The target was a STAS/SEC14 domain-containing protein from unclassified Deltaproteobacteria.

Target sequence: MSEIVIDHSCKPIIFAKFTGPPEDQGILKYLDASDVDIARGEPYVLILEAMKLDTLSTTQRKLFASWIETNRLEIQRLCAGQAYVVPSVLQRMVIRSIFMLQPMPVAYKVFSTPKEAWEWCLERLEENNVTFEERIRTCPISA

Starting nanobody, numbered sequentially along the chain: QVQLVESGGGLVQPGRSLRLSCAASGYSRSIFRMAWYRQAPGKQRELVASIVIIGLTDYADSVKGRFTISRDNGKNTVYLQMNSLKPEDTAVYYCNVDGPLYWGQGTQVTVSS

Co-folded model of the target and the binder:
């Protein structure tokens, strides 16, 4: 059974992980949490780890795209970057297909490891003058 | 300032119907997902139904087949058609957007035999 894990303990870095094939309920929970993050009005960066992203149906891809469309201006204002941790080209193709429906309005990058994603996200925060506690410079996610 | 205003609650007999409405104002963009929650005395607030802007719906098992959620995207308004009401549907019903952040004041639904 797939589960969505969302970790805000290292804000402004927000870490989300689908533990298996994403299901409608987990996707909606992730998007609800994203709505809350937008509504808080604070700058952030997102890391999404999704090892089985290639299982998304056409309807599920449209769900992600429609969320981006609905929240485009707020994403542009608040999000300094989006990092995707995925294992292979298949998941990259899914990400591309979603962004063909609705382009991501901010910088994004795909990584094989959470550590690389974490370091990129710190760079995004610094480049966008977002302050953060020194403790988050050390990635809590094992390499 | 975001405001959510519910209407349509009341006292009805079992087996009857009610239609709830919630209008959102002060929201500067389209609302991706709108939801109805309910809270009975001494219970935790629970999801009843939700609907996303593209029409995909989700329902609690206890209301499937009896309740229908719909929305008017042009008016930022969500509706809950509640048919075949049962005493266990008695609760305060809340309109919700953006998870725990924006809630209406609630409208009481009482189903009494």
């Amino acid at each position: 059974m797939s589960e969505i894990v969302i970790d805000h303990s290292c804000k402004p870095i927000i870490f989300a992980k689908f533990t298996g094939p994403p299901e409608d309920q987990g996707i909606l929970k992730y998007l609800d949490a994203s709505d809350v993050d937008i509504a808080r009005g604070e700058p952030y960066v997102l890391i999404l780890e999704a090892m089985k992203l290639d299982t998304l149906s056409t309807t599920q891809r449209k769900l992600f795209a429609s969320w981006i469309e609905t929240n485009r201006l707020e994403i542009q204002r608040l999000c300094a970057g989006q990092a995707y941790v995925v294992p292979s080209v298949l998941q990259r193709m899914v990400i591309r297909s979603i962004f063909m429906l609705q382009p991501m309005p901010v910088a994004y990058k795909v990584f094989s490891t959470p550590k690389e994603a974490w370091e990129w996200c710190l760079e995004r925060l610094e480049e966008n003058n977002v302050t953060f506690e020194e403790r988050i410079r050390t990635c809590p996610i094992s390499a | 300032q975001v405001q959510l205003v519910e209407s349509g609650g009341g006292l009805v007999q079992p087996g009857r119907s009610l239609r709830l409405s919630c209008a959102a104002s002060g929201y500067s963009r389209s609302i991706f997902r709108m939801a109805w929650y309910r809270q009975a005395p001494g219970k935790q607030r629970e999801l009843v139904a939700s609907i996303v802007i593209i029409g995909l719906t989700d329902y609690a098992d206890s209301v499937k087949g009896r309740f229908t959620i719909s929305r008017d995207n042009g008016k930022n308004t969500v509706y809950l058609q509640m048919n075949s009401l049962k005493p266990e549907d008695t609760a305060v019903y809340y309109c919700n957007v953006d998870g725990p952040l924006y809630w209406g004041q609630g409208t009481q639904v009482t189903v009494s035999s």

All structures were modeled, and every effect on binding is a prediction drawn from them, not a measurement.

## Variant 1: R29Q

Binder Arg29, in CDR1, hydrogen-bonded to target Asn71 and packed against Glu74. With glutamine there, computed binding went down, and the starting design remained the reference. The variant could not be placed reliably, but losing a positive charge beside a glutamate was a plausible cause.

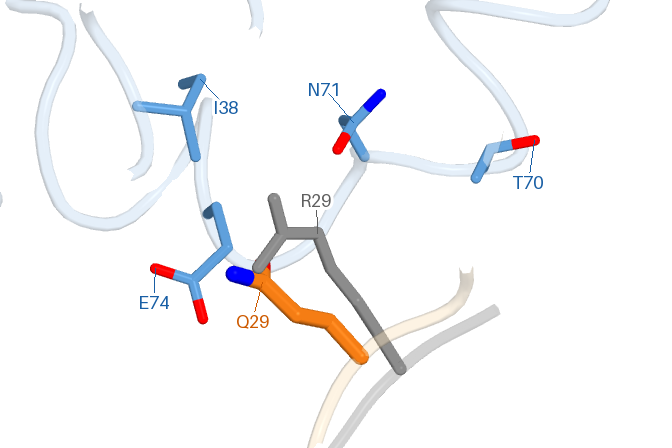
R29Q overlaid on the reference pose near target Asn71 and Glu74, with the old side chain gray, the new one orange and target residues blue. Here and below, any dashes link polar atoms that lie close in one sampled model; only those that persist from model to model count as bonds in the text.

## Variant 2: R29K

The same arginine, beside target Asn71 and Glu74, was changed to lysine. Computed binding went up, making this the reference. Lysine kept both contacts and added a salt bridge to Glu74, which probably explained the gain.

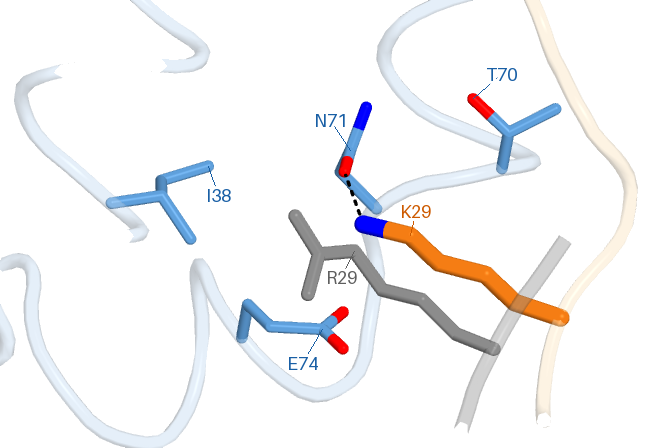
R29K with target Ile38, Thr70, Asn71 and Glu74.

## Variant 3: D98P

Binder Asp98, in CDR3, lay against the like-charged target Asp35. Proline raised computed binding and was carried forward. It only grazed target Asp32, and binder Pro100 lost its packing on target Val36, so the benefit likely came from relieving charge repulsion.

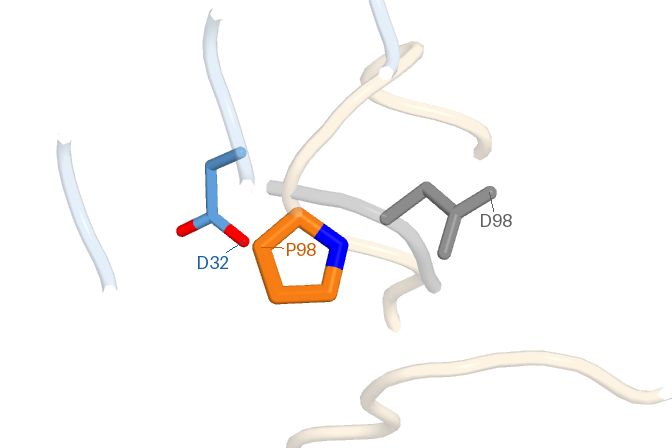
D98P near target Asp32, with the earlier binder overlaid on the new pose.

## Variant 4: R33S+D58E+P100E

Binder Arg33 packed on target Leu28 and formed a salt bridge with Asp32. Binder Asp58 hydrogen-bonded to target Gln25, while Pro100 brushed target Asp35, Val36 and Ala39. Computed binding fell sharply, and the reference stood. No dependable pose emerged. Removing a cation and adding an anion may both have suited this acidic surface poorly.

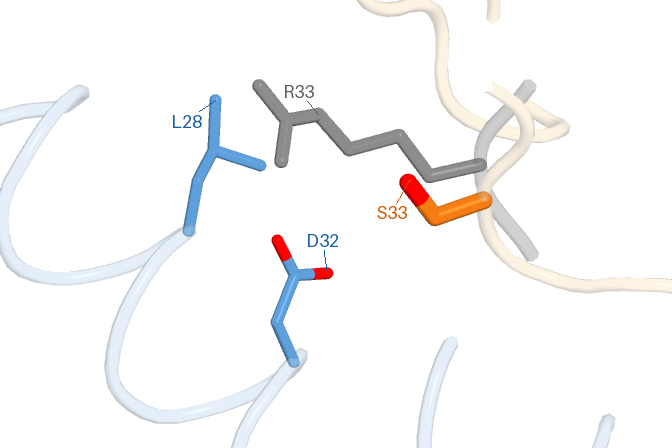
R33S with target Leu28 and Asp32.

## Variant 5: K29M+R33F+P100T

Binder Lys29 touched target Thr70, Asn71 and Glu74, Arg33 engaged target Leu28 and Asp32, and Pro100 made only glancing contact. The combination lowered computed binding greatly and was dropped. Its placement was uncertain, but neither methionine nor phenylalanine could have maintained the salt bridges to target Glu74 and Asp32.

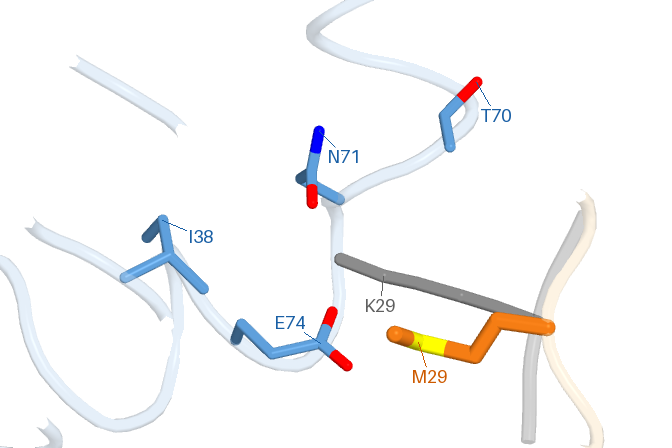
K29M overlaid on the reference pose near target Thr70, Asn71 and Glu74.

## Variant 6: S30I+I54Q

Binder Ser30 skimmed target Thr70, and Ile54, in CDR2, packed on target Lys62 and Leu63. Computed binding went down, leaving the reference unchanged. Ile30 remained marginal, Gln54 only brushed the target, and binder Val52 lost its packing on Leu63. Weaker hydrophobic contact there probably outweighed new packing between binder Pro98 and target Asp32.

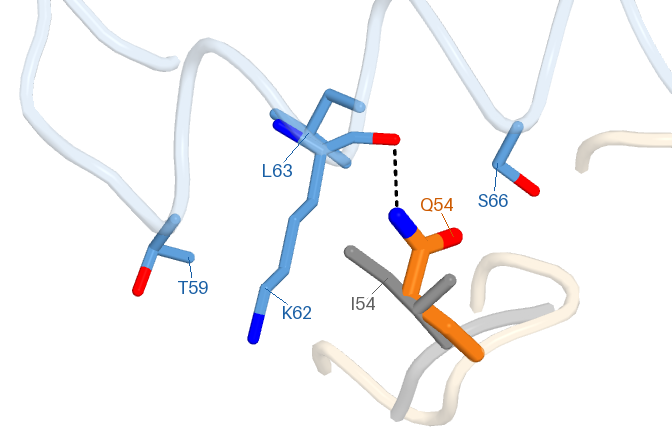
I54Q with target Thr59, Lys62, Leu63 and Ser66.

## Variant 7: F32S+L56F+G99N

Binder Phe32 packed on target Leu31, Ser66 and Trp67, Leu56 rested on target Leu63, and Gly99 grazed target Asp32, Asp35 and Val36. A large drop in computed binding followed, and the reference was kept. The model gave no trustworthy pose. Loss of the phenylalanine ring may have contributed, although no substitution was isolated.

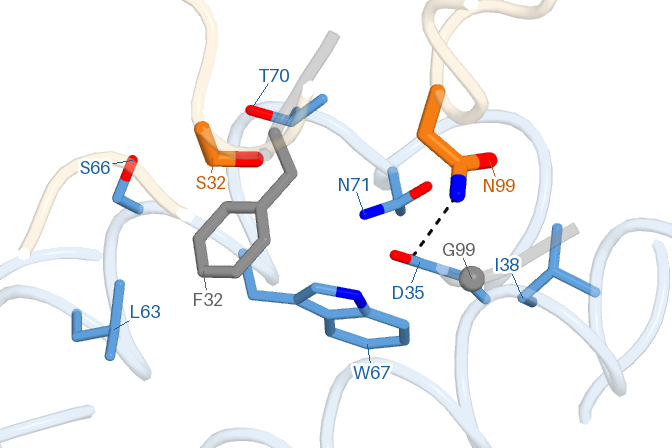
F32S and G99N near target Asp35, Ser66, Trp67 and Thr70.

## Variant 8: S30R+P100G

Binder Ser30 lightly touched target Thr70, as Pro100 did target Asp35, Val36 and Ala39. Together the substitutions increased computed binding and gave a new reference. Arg30 still only skimmed Thr70, and Gly100 had no stable contact, so contacts did not explain the gain. Extra positive charge or a more flexible CDR3 might have helped.

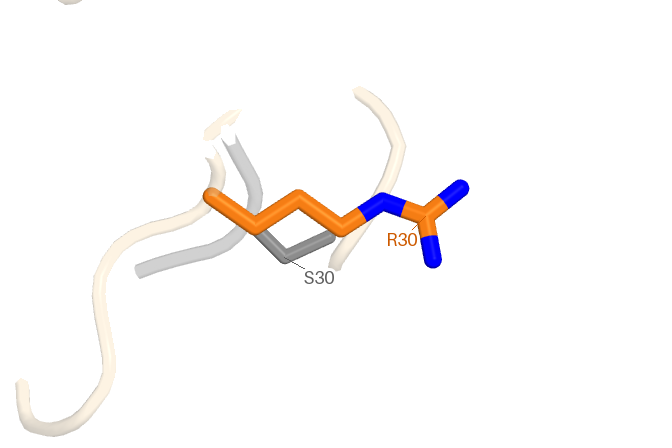
S30R, with no target residue near enough to be drawn.

## Variant 9: F32M

Binder Phe32 sat against target Leu31, Ser66 and Trp67. Methionine sent computed binding down steeply and was not retained. It kept Ser66 and Trp67 but exchanged Leu31 for Leu63, suggesting that a flexible, unbranched chain filled this site poorly despite being hydrophobic.

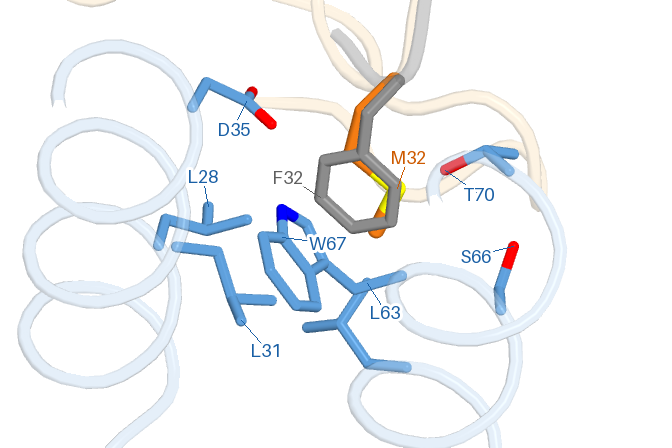
F32M with target Leu31, Leu63, Ser66 and Trp67.

## Variant 10: I31Y+L101Y

Binder Ile31 had no persistent target contact, whereas Leu101 packed on target Val36 and Ala39. Computed binding was much lower, so the reference stayed. Tyr31 merely grazed target Thr70, and Tyr101 kept Ala39 but lost Val36. The small nonpolar patch may have suited leucine better, though either tyrosine could have been responsible.

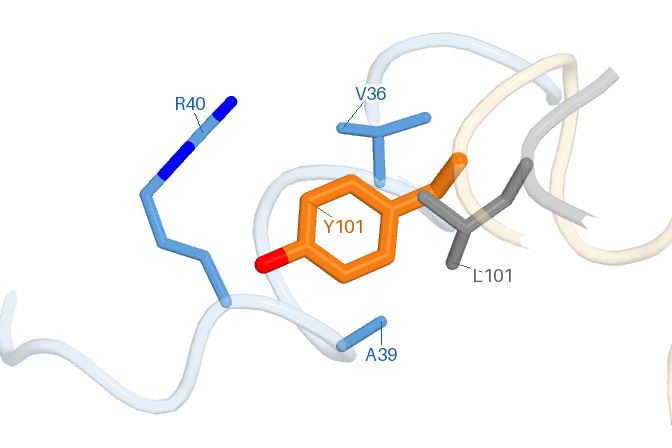
L101Y with target Val36, Ala39 and Arg40.

## Variant 11: K29N

In the current reference, binder Lys29 hydrogen-bonded to target Asn71 and packed on Glu74. Asparagine reduced computed binding and was set aside. It made only faint contact with target Thr70 and Glu74, consistent with this position needing both reach and positive charge.

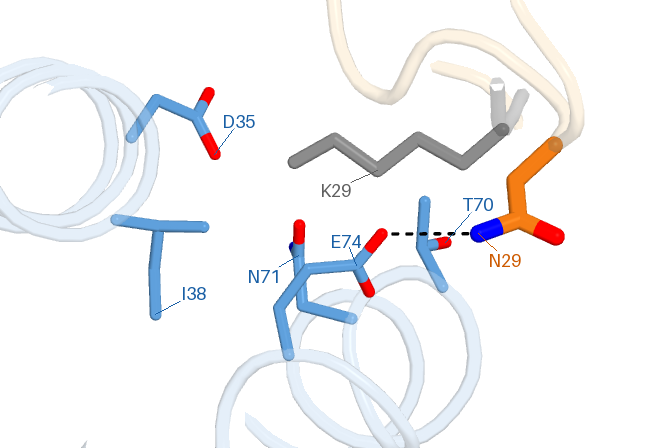
K29N with target Thr70, Asn71 and Glu74.

## Variant 12: K29R+L56Y+P98I

Binder Lys29 contacted target Asn71 and Glu74, Leu56 packed on target Leu63, and Pro98 brushed target Val36. Computed binding rose, and all three substitutions entered the reference. Arg29 packed on Glu74 without the Asn71 hydrogen bond. Tyr56 kept Leu63, added packing on target Asp24 and Thr59, and hydrogen-bonded to Asp24, while Ile98 packed on target Asp35. Binder Phe32 gained target Thr70, and Ile54 shifted from Leu63 to target Ser66. Because lysine had earlier outperformed arginine at position 29, the gain more likely arose at 56 or 98.

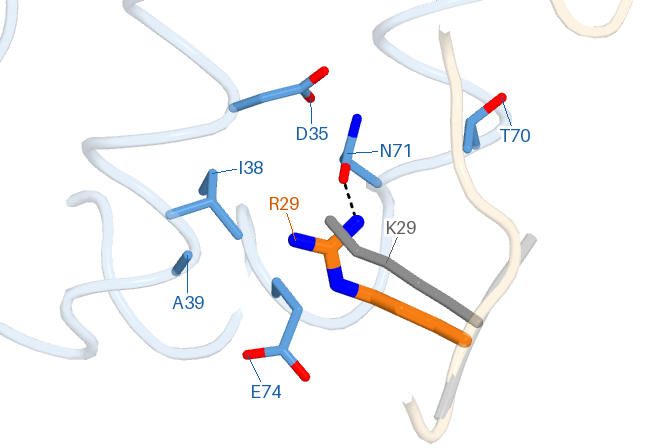
K29R with target Thr70, Asn71 and Glu74.

## Variant 13: R33N+Y56M+I98T

Binder Arg33 packed on target Leu28 and paired with Asp32, Tyr56 engaged target Asp24, Thr59 and Leu63, and Ile98 lay on target Asp35. This set cut computed binding heavily and was discarded. Asn33 offered Asp32 only a hydrogen bond, Met56 packed on target Asp24, Leu28 and Leu63 without one, and Thr98 still touched Asp35. Binder Ile54 also traded target Lys62 and Ser66 for Leu63. Weaker polar pairing with target Asp24 and Asp32 was a likely cause.

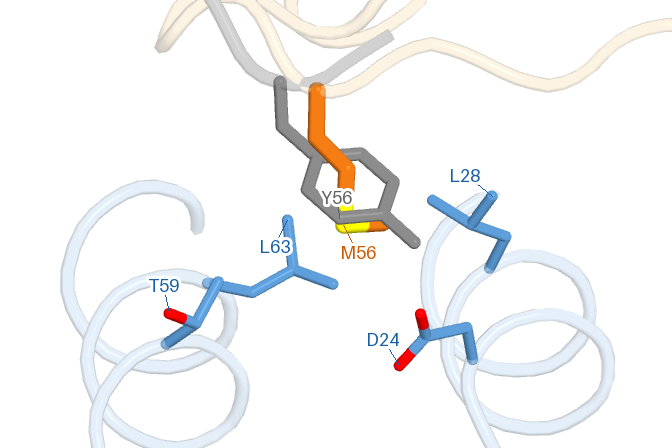
Y56M with target Asp24, Leu28, Thr59 and Leu63.

## Variant 14: F32S+I54H

Binder Phe32 packed on target Leu31, Ser66, Trp67 and Thr70, and Ile54 on target Lys62 and Ser66. Computed binding declined, and the reference held. Ser32 hydrogen-bonded to target Asp35 and Asn71, His54 did so to Ser66, and binder Tyr56 gained target Leu28. These additions apparently did not repay the lost nonpolar packing.

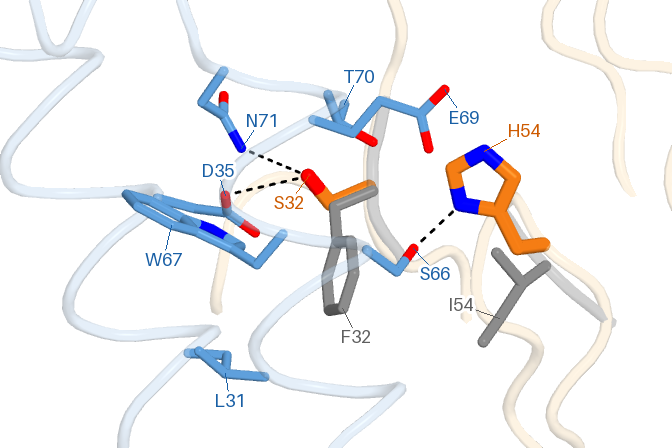
F32S and I54H near target Asp35, Ser66, Trp67 and Asn71.

## Variant 15: F32L

Leucine replaced binder Phe32 against target Leu31, Ser66, Trp67 and Thr70. Computed binding was essentially unchanged, and the reference kept phenylalanine. Leucine preserved those contacts and added target Asp35, while binder Ile54 regained target Leu63. An aromatic ring therefore seemed dispensable if the side chain fitted the site.

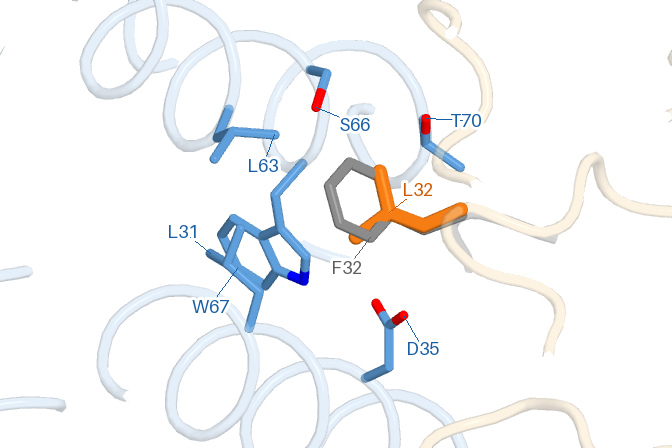
F32L with target Leu31, Asp35, Ser66, Trp67 and Thr70.

## Variant 16: F32L+I98V

The replacement of binder Phe32 at the target Leu31 and Trp67 patch was paired with shortening Ile98, which packed on target Asp35. Computed binding stayed about level, and neither substitution was adopted. Leu32 packed as before and Val98 still reached Asp35, so isoleucine's extra carbon appeared to matter little.

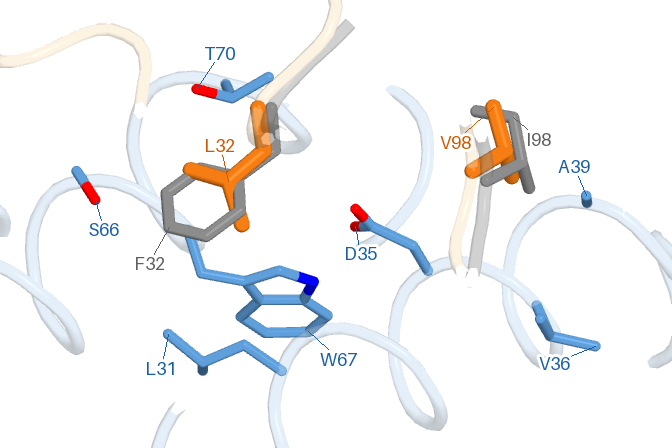
F32L and I98V near target Leu31, Asp35, Val36 and Trp67.

## Variant 17: R33L+Y56L+G99T

Binder Arg33 contacted target Leu28 and Asp32, Tyr56 spanned target Asp24, Thr59 and Leu63, and Gly99 skimmed target Asp32, Asp35 and Val36. Computed binding dropped far below that of the reference, which was retained. Leu33 scarcely reached Asp32, Leu56 kept only Leu63, and binder Ile54 lost target Ser66. Thr99 hydrogen-bonded to Asp32, including through the backbone, and binder Ile98 and Leu101 gained Val36. These gains probably could not offset the missing salt bridge and tyrosine contacts.

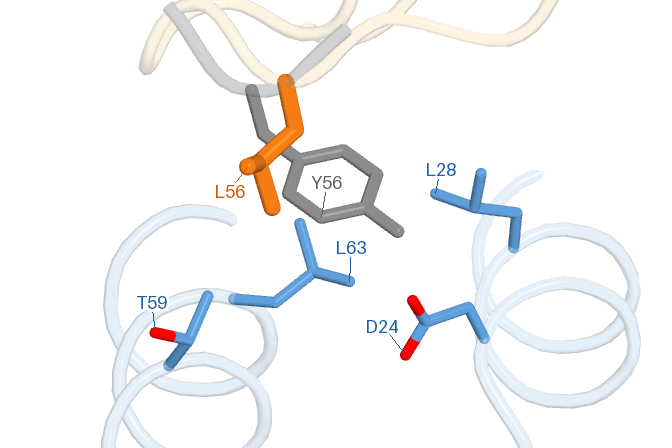
Y56L with target Asp24, Leu28, Thr59 and Leu63.

## Variant 18: F32V

Binder Phe32, packed on target Leu31, Ser66, Trp67 and Thr70, was changed to valine. Computed binding went down markedly, and the substitution was not kept. Valine retained only Trp67 and Thr70 and was probably too short to span the site.

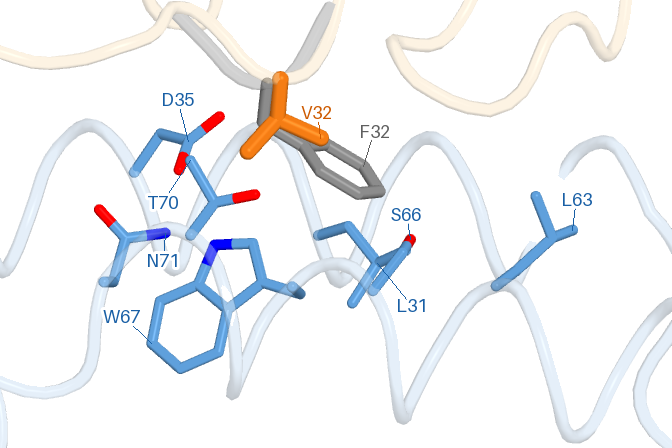
F32V with target Leu31, Ser66, Trp67 and Thr70.

## Final design and target preferences

Variant 12 was the best overall, with a confidently modeled interface and far higher computed binding than the start. It carried S30R+L56Y+D98I+P100G, position 29 having returned to arginine.

Final sequence: QVQLVESGGGLVQPGRSLRLSCAASGYSRRIFRMAWYRQAPGKQRELVASIVIIGYTDYADSVKGRFTISRDNGKNTVYLQMNSLKPEDTAVYYCNVIGGLYWGQGTQVTVSS

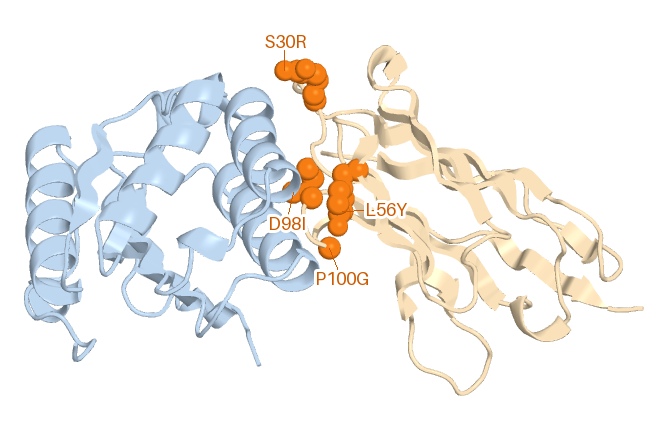
The final complex, with the target pale blue, the binder pale orange and side chains differing from the start as orange spheres.

The predictions favored a binder that combined close nonpolar packing on the target helices with complementary partners for their acidic residues. At binder position 32, phenylalanine or leucine suited the patch around target Leu31 and Trp67, whereas methionine and valine did not. Position 29 favored lysine or arginine beside target Glu74, and position 98 favored an uncharged residue, such as proline, isoleucine or valine, beside target Asp35.

Evidence from combined substitutions also pointed to binder Arg33 for target Asp32, Tyr56 for target Asp24 and Leu63, Ile54 against target Lys62 and Ser66, and possibly Leu101 near target Ala39. Binder Val52 on target Leu63, Asp58 on Gln25 and Arg30 on Thr70 completed the modeled interface, though their separate contributions were untested. The predictions argued against placing an acid beside target Asp35, removing the positive charges at binder positions 29 and 33, or trading well-fitted hydrophobic side chains for polar ones.